Interviewer: Which surface of the target, a DUF2147 domain-containing protein, is the binder to cover?

Designer: A patch of strands and an adjoining loop, with aromatic, aliphatic and charged side chains interspersed with glycines. Every structure and outcome here is computed rather than measured, so the effects are plausible but unverified.

Interviewer: The target sequence is: MKKIITSIAFMFVCAFAFAQEADDLVGVWEPGHGKARVKIDNIDGKYYGRIVWLKEPNDPETGKPKVDANNPDESMRNVPLRGYRMLKDFEYKGKGVWEEGTIYDPESGNTYSSVITMKDENTLDIRGYVGVKTFGRSDTWRRLKIK

The starting design, an 86-residue minibinder, is: SPLSPDEELERLVRKYAGDQEGNILLGYAFLRVLADPRYANLTREQLERIARIYREFRSPESYEGVLEQAREKGREDLVEALEAAR

Co-folded model of the target and the binder:
Amino acid sequence: MKKIITSIAFMFVCAFAFAQEADDLVGVWEPGHGKARVKIDNIDGKYYGRIVWLKEPNDPETGKPKVDANNPDESMRNVPLRGYRMLKDFEYKGKGVWEEGTIYDPESGNTYSSVITMKDENTLDIRGYVGVKTFGRSDTWRRLKIK
Amino acid sequence: SPLSPDEELERLVRKYAGDQEGNILLGYAFLRVLADPRYANLTREQLERIARIYREFRSPESYEGVLEQAREKGREDLVEALEAAR
């Protein structure tokens, strides 16, 4: 009885710590190019990122808000970039690694498999790849302190 | 005059080696080797050349990833060549 209760309590403490580490990803982040800010949220145990700010929110040629003009799906090409969920379905795997997700690049119109690694509390390595991870590229994202 | 699949892969590797954008393009080329019917009936010599290109271009860890993908797609011809070239 005591050994079973102690094991159950230990499992709850470990699960709470794992969930807290997973939520370290939550926040507002700035990609290396500095032209966007992405808010990452936990939705039902998975992580999603949406564009919350653009350095240049309007298309300089049309004067209208930027849209997802390079999307391979023609019906999506008028969807605004602000608010767009470009990170999807990430799952925490421990040790500061989130996998199983995708990253969409609106400039190319391509979606990549992706791995996110927490380098420190304010720094992510985000890798997008095709097939195996070595067929990819990485970008460094920096956490922004809101307020 | 068209390049065989193994000659095309070697040309892409030589052109894009060490380039991060090139790594994306090589990823799409690899998926074509796995899935495109024109690559389903490669000769043993072509498969061996492809395996040597990946062995020379990729780290050991990346090479194992290529092997795993070939197994998942059921490309036993490519799996045999990749295992032999380890």
């Amino acid at each position: 009885m005591k050994k079973i209760i102690t094991s159950i309590a230990f499992m709850f403490v470990c699960a709470f710590a794992f969930a807290q580490e997973a939520d370290d990803l939550v926040g507002v982040w700035e990609p290396g190019h500095g032209k966007a800010r992405v808010k990452i949220d936990n939705i039902d145990g998975k992580y999603y990122g949406r564009i919350v700010w653009l350095k240049e929110p309007n298309d300089p040629e049309t004067g209208k808000p930027k849209v997802d003009a390079n999307n391979p799906d023609e019906s999506m090409r008028n969807v605004p970039l602000r608010g767009y969920r470009m990170l999807k379905d990430f799952e925490y795997k421990g040790k500061g690694v989130w996998e199983e997700g995708t990253i969409y690049d609106p400039e190319s119109g391509n979606t990549y498999s992706s791995v996110i690694t927490m380098k420190d509390e304010n720094t992510l390595d985000i890798r997008g790849y095709v097939g195996v991870k070595t067929f990819g590229r990485s970008d460094t994202w920096r956490r922004l302190k809101i307020k | 005059s068209p390049l065989s699949p193994d000659e095309e892969l070697e040309r892409l590797v030589r052109k894009y080696a060490g380039d991060q954008e090139g790594n994306i393009l090589l990823g799409y080329a690899f998926l074509r080797v796995l899935a495109d019917p024109r690559y389903a009936n490669l000769t043993r010599e072509q498969l061996e050349r492809i395996a040597r290109i990946y062995r020379e271009f990729r780290s050991p860890e990346s090479y194992e990833g290529v092997l795993e993908q070939a197994r998942e797609k059921g490309r036993e011809d490519l799996v045999e060549a990749l295992e032999a070239a380890r």

Each mutant is made from and compared with the template, the best design so far. Could E21Y with Y28H cost the binder some of its grip?

Designer: Yes, the predicted grip loosens. In the binder's second helix, an acid becomes aromatic and a tyrosine becomes a smaller ring. Neither design has a reliable placement on the target, so contacts cannot explain the loss.

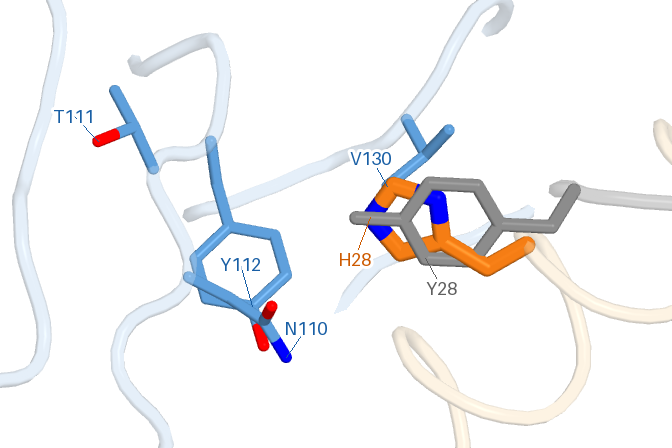
Y28H, with the old side chain gray, the new one orange, and target residues N110, T111, Y112 and V130 blue. The close-ups each come from a single predicted structure, whose polar contacts are dashed; some don't hold up in repeat predictions, and the text doesn't count them.

Interviewer: Does E21W reduce binding?

Designer: Yes, it is predicted to. A bulky indole replaces the negative charge on helix 2. The acid may be useful there, though neither design docks clearly enough to show why.

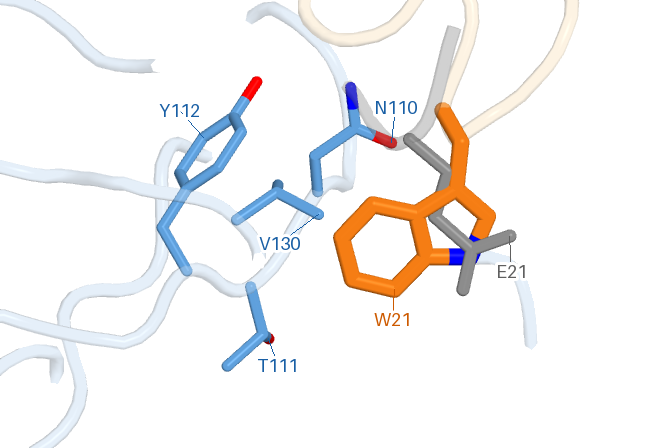
E21W, shown with target residues N110, Y112 and V130.

Interviewer: Does the mutant with L26W and R58M bind more tightly than the template?

Designer: No, modelled binding is weaker. Helix 2 gains bulk and a binder loop loses a positive charge. The placement stays uncertain, and the two effects cannot be separated.

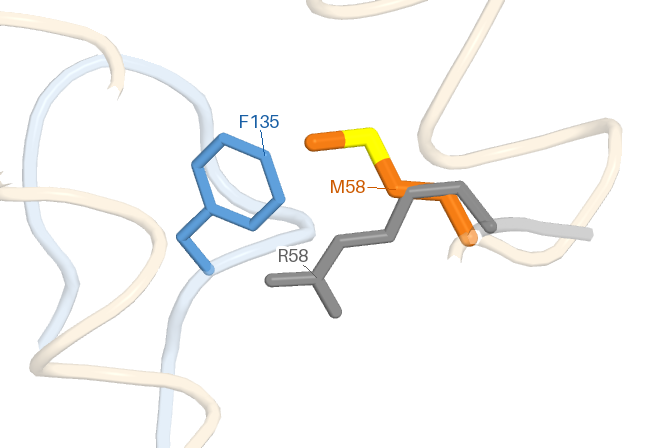
R58M, shown with target residue F135.

Interviewer: How does the combination of N23V, L26Q and Q69N compare in affinity?

Designer: It falls short in the prediction. Helix 2 trades polar for nonpolar at one position and the reverse at another, while an amide on helix 4 shortens. There are no dependable contacts to interpret.

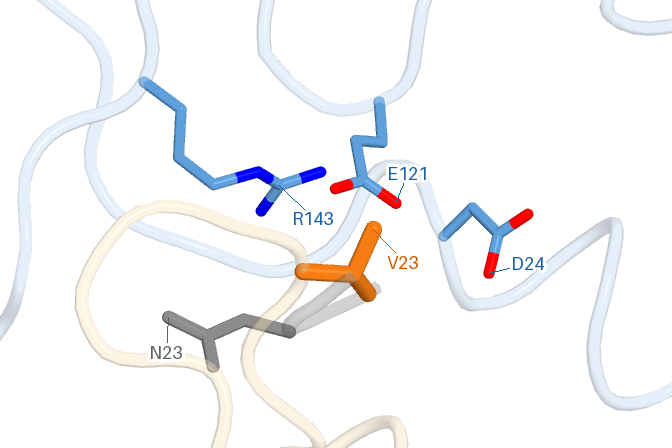
N23V, shown with target residues D24, E121 and R143.

Interviewer: Is binding better after Q20E, or not?

Designer: It is predicted to be worse. An amide on helix 2 becomes an acid of similar size, but with the docking unresolved, I cannot say what the charge meets.

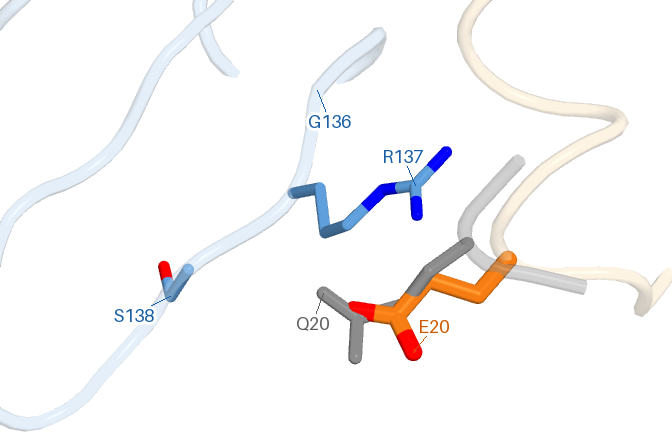
Q20E, shown with target residues G136, R137 and S138.

Interviewer: Is N23S a help, a hindrance, or neither?

Designer: A predicted hindrance. Serine has less reach and fewer hydrogen-bonding options than asparagine. That might matter on helix 2, although neither design settles into a convincing position.

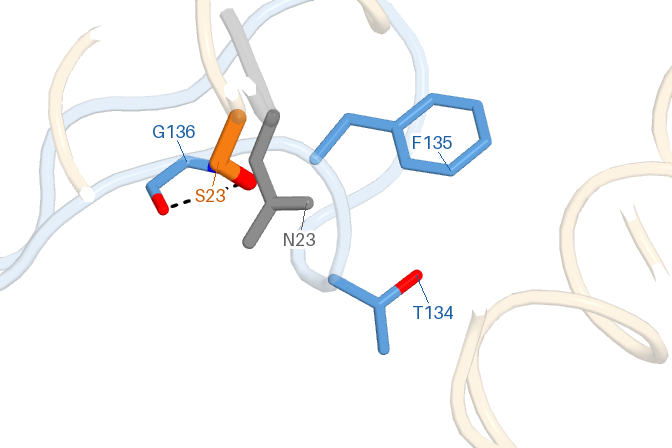
N23S, shown with target residues T134, F135 and G136.

Interviewer: Could E21V with I24Y loosen the binder's hold?

Designer: Yes, the computed hold weakens. Helix 2 loses an acid and gains a phenol ring, again without trustworthy contacts to explain the result. The starting design remains the template.

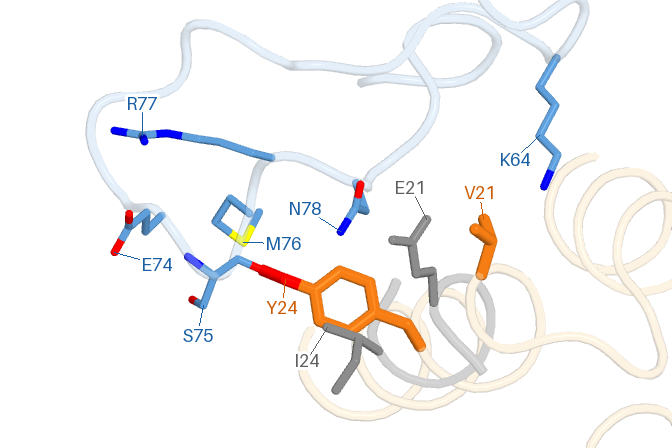
I24Y and E21V, shown with target residues K64 and E74 through N78.

Interviewer: Do N23H, I24F and R58L together reduce binding?

Designer: No, they increase predicted binding, and this mutant becomes the template. The binder now has a defined position. Its H23 hydrogen-bonds to the backbone of target T134 and rests against F135. Its F24 lies across target Y112, G128, Y129, V130, G136 and R137, while its loop residue L58 meets target T134 and F135. Covering nonpolar surface probably helps, but no single edit can take the credit.

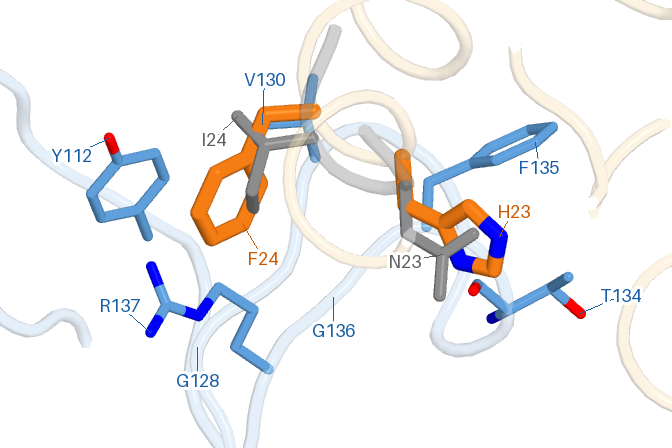
I24F and N23H, shown with target residues Y112, V130, T134, F135 and G136.

Interviewer: Does the L58A mutant bind more tightly than this template?

Designer: No, predicted binding is far weaker. The leucine sits against target T134 and F135, and with alanine the whole binder loses its clear placement. A methyl group is presumably too small to cover the target's ring.

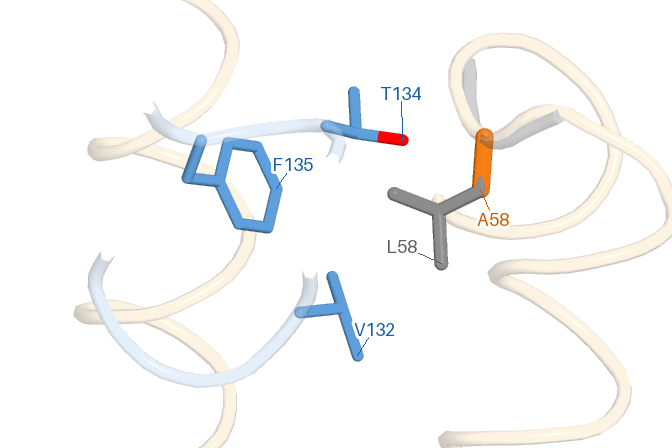
L58A, shown with target residues V132, T134 and F135.

Interviewer: How does Q20E with H23N compare in affinity?

Designer: It outperforms the template in the prediction, and both edits carry forward. Binder E20 lies against target R137, as the glutamine does. The restored N23 keeps histidine's contacts with target T134 and F135, and also touches G136 and hydrogen-bonds to its backbone. That bond may explain the gain, as may an acid near arginine. Q20E alone fares worse in the starting design, so any benefit from it would depend on context.

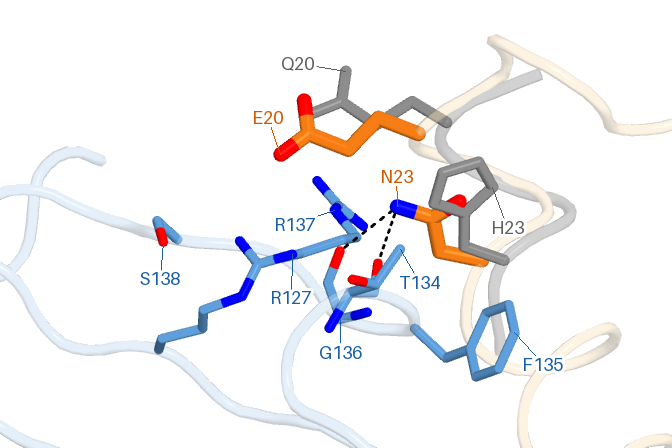
H23N and Q20E, shown with target residues T134, F135, G136 and R137.

Interviewer: Is binding better after L58T?

Designer: No, it is modelled as worse. Threonine still reaches target T134 and F135, but it is shorter and more polar than leucine, and probably covers them less well. Binder L58 stays.

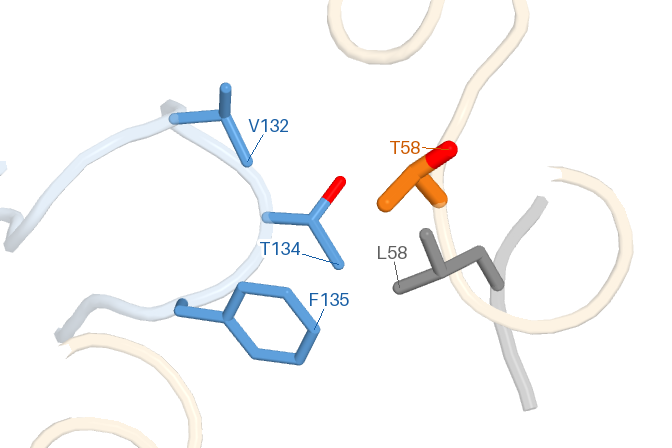
L58T, shown with target residues V132, T134 and F135.

Interviewer: What is your verdict on F24H with Q69Y: help, hindrance, or neither?

Designer: A large predicted hindrance. In the template, F24 spreads over the target patch around Y112 and V130, and binder Q69 hydrogen-bonds to the backbone of target G131. The mutant has no reliable docking. A more polar ring at 24, the lost amide at 69, or both could be responsible.

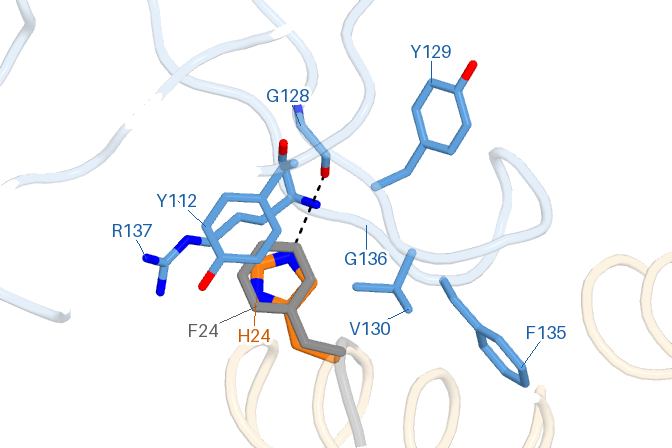
F24H, shown with target residues Y112, Y129, V130 and G136.

Interviewer: Could V66Y cost the binder some grip?

Designer: Yes, the expected grip loosens. This valine on helix 4 touches target V132. Tyrosine keeps that contact and adds F135, while binder L31 gains a contact with target G131. The added contacts do not explain the loss, though the larger ring may fit awkwardly.

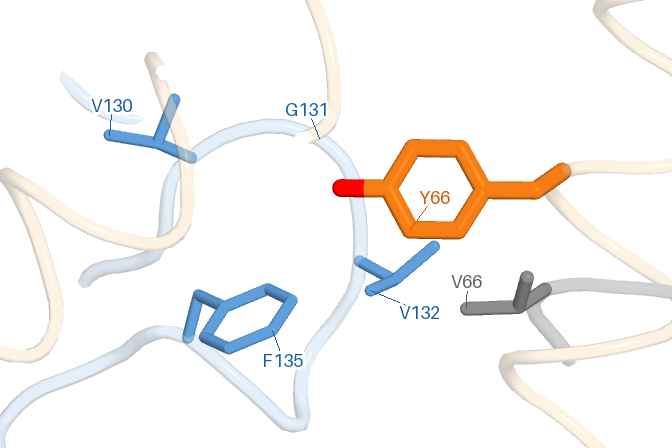
V66Y, shown with target residues V130, G131, V132 and F135.

Interviewer: Do E20D, F24D and F57V reduce binding?

Designer: Yes, predicted binding drops sharply, and the placement becomes uncertain. In the template, E20 meets target R137, F24 covers the target's strands, and F57 on helix 3 only grazes target T134. Putting a charge on the largely nonpolar patch beneath binder position 24 is a plausible cause, but it is not isolated.

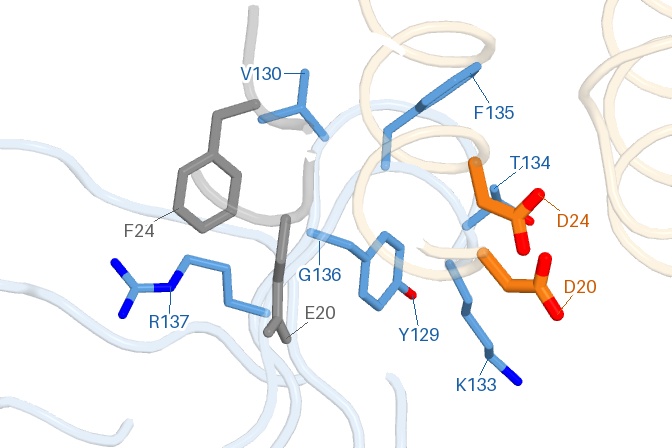
F24D and E20D, shown with target residues Y129, V130, G136 and R137.

Interviewer: Does the L31Y mutant bind more tightly than the template?

Designer: No, computed binding is much weaker. This leucine on helix 2 rests on target V130, and with tyrosine the binder no longer docks convincingly. The site may lack room for a long, rigid ring with a polar tip.

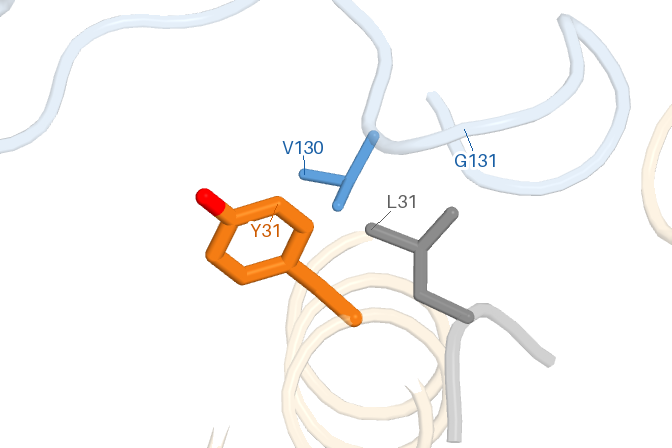
L31Y, shown with target residues V130 and G131.

Interviewer: How does F24I with G65A compare in affinity?

Designer: It is predicted to outperform the template, and replaces it. Binder I24 keeps target Y112, V130 and G136 but gives up G128, Y129 and R137, and binder L58 loses target T134. On helix 4, A65 sits against target V132, which glycine only brushes. Alanine adds a methyl group and generally steadies helices, so it may contribute, though either edit could drive the gain. A broader footprint is not automatically better.

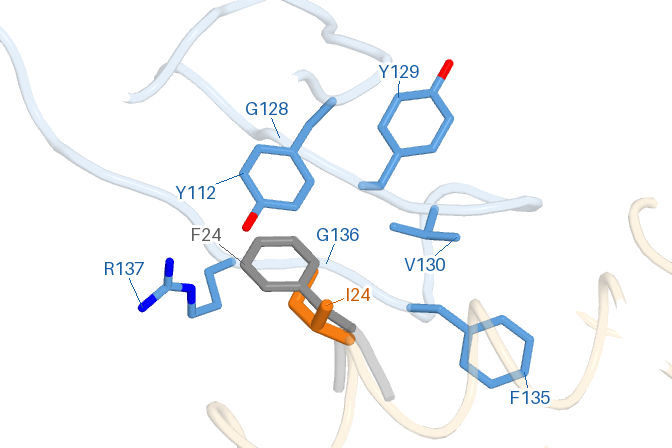
F24I, shown with target residues Y112, G128, Y129, V130, G136 and R137.

Interviewer: Is binding better after V13F, or not?

Designer: Better in the prediction, and the edit is kept. The valine on helix 1 makes no lasting contact with the target, whereas phenylalanine reaches target F135. Binder F30 also gains a contact with target V132. The longer aromatic side chain probably helps enclose the target's ring.

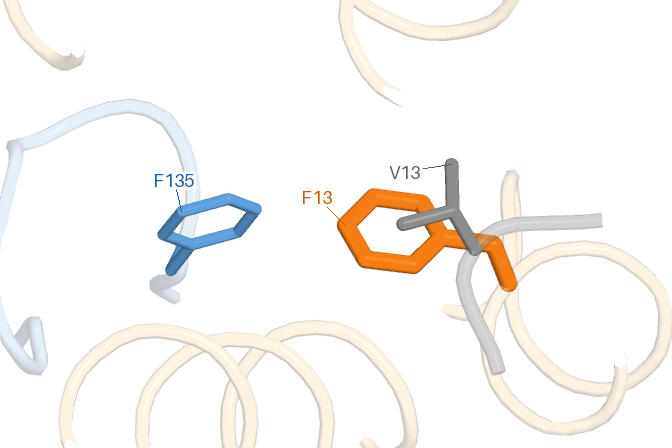
V13F, shown with target residue F135.

Interviewer: Which design is best overall?

Designer: That last mutant, which is predicted to bind far better than the start, with a confidently modelled interface. It carries V13F, Q20E, R58L and G65A, while positions 23 and 24 are back to their starting residues.

Its sequence is: SPLSPDEELERLFRKYAGDEEGNILLGYAFLRVLADPRYANLTREQLERIARIYREFLSPESYEAVLEQAREKGREDLVEALEAAR

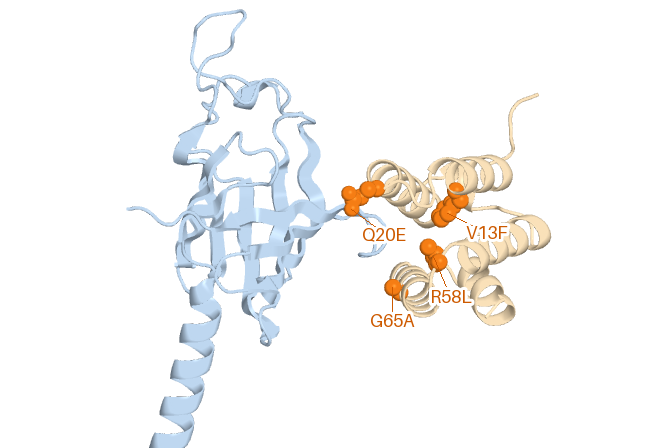
The whole final complex, with the target pale blue, the binder pale orange, and side chains that differ from the start as orange spheres.

Interviewer: What does this target want from a binder?

Designer: The predictions favor nonpolar cover for its loop, especially target F135, which binder F13, L26, F30 and L58 surround. Single edits give the clearest evidence: phenylalanine over valine at 13, and leucine over alanine or threonine at 58. Target V130 is covered by binder I24, Y28 and L31, with phenylalanine also accommodated at 24. Target V132 meets binder F30 and the small A65.

Polar side chains complete the modelled interface. The amides of binder N23 and Q69 hydrogen-bond to the backbone at target G136 and G131, respectively. Binder E20 and E21 sit by target R137, with E21 forming a salt bridge.

The predictions argue against shrinking binder L58, putting tyrosine at 31 or 66, or replacing E21 with tryptophan or N23 with serine. Polar or charged residues at 24 also look unfavorable, although that evidence comes only from combined edits.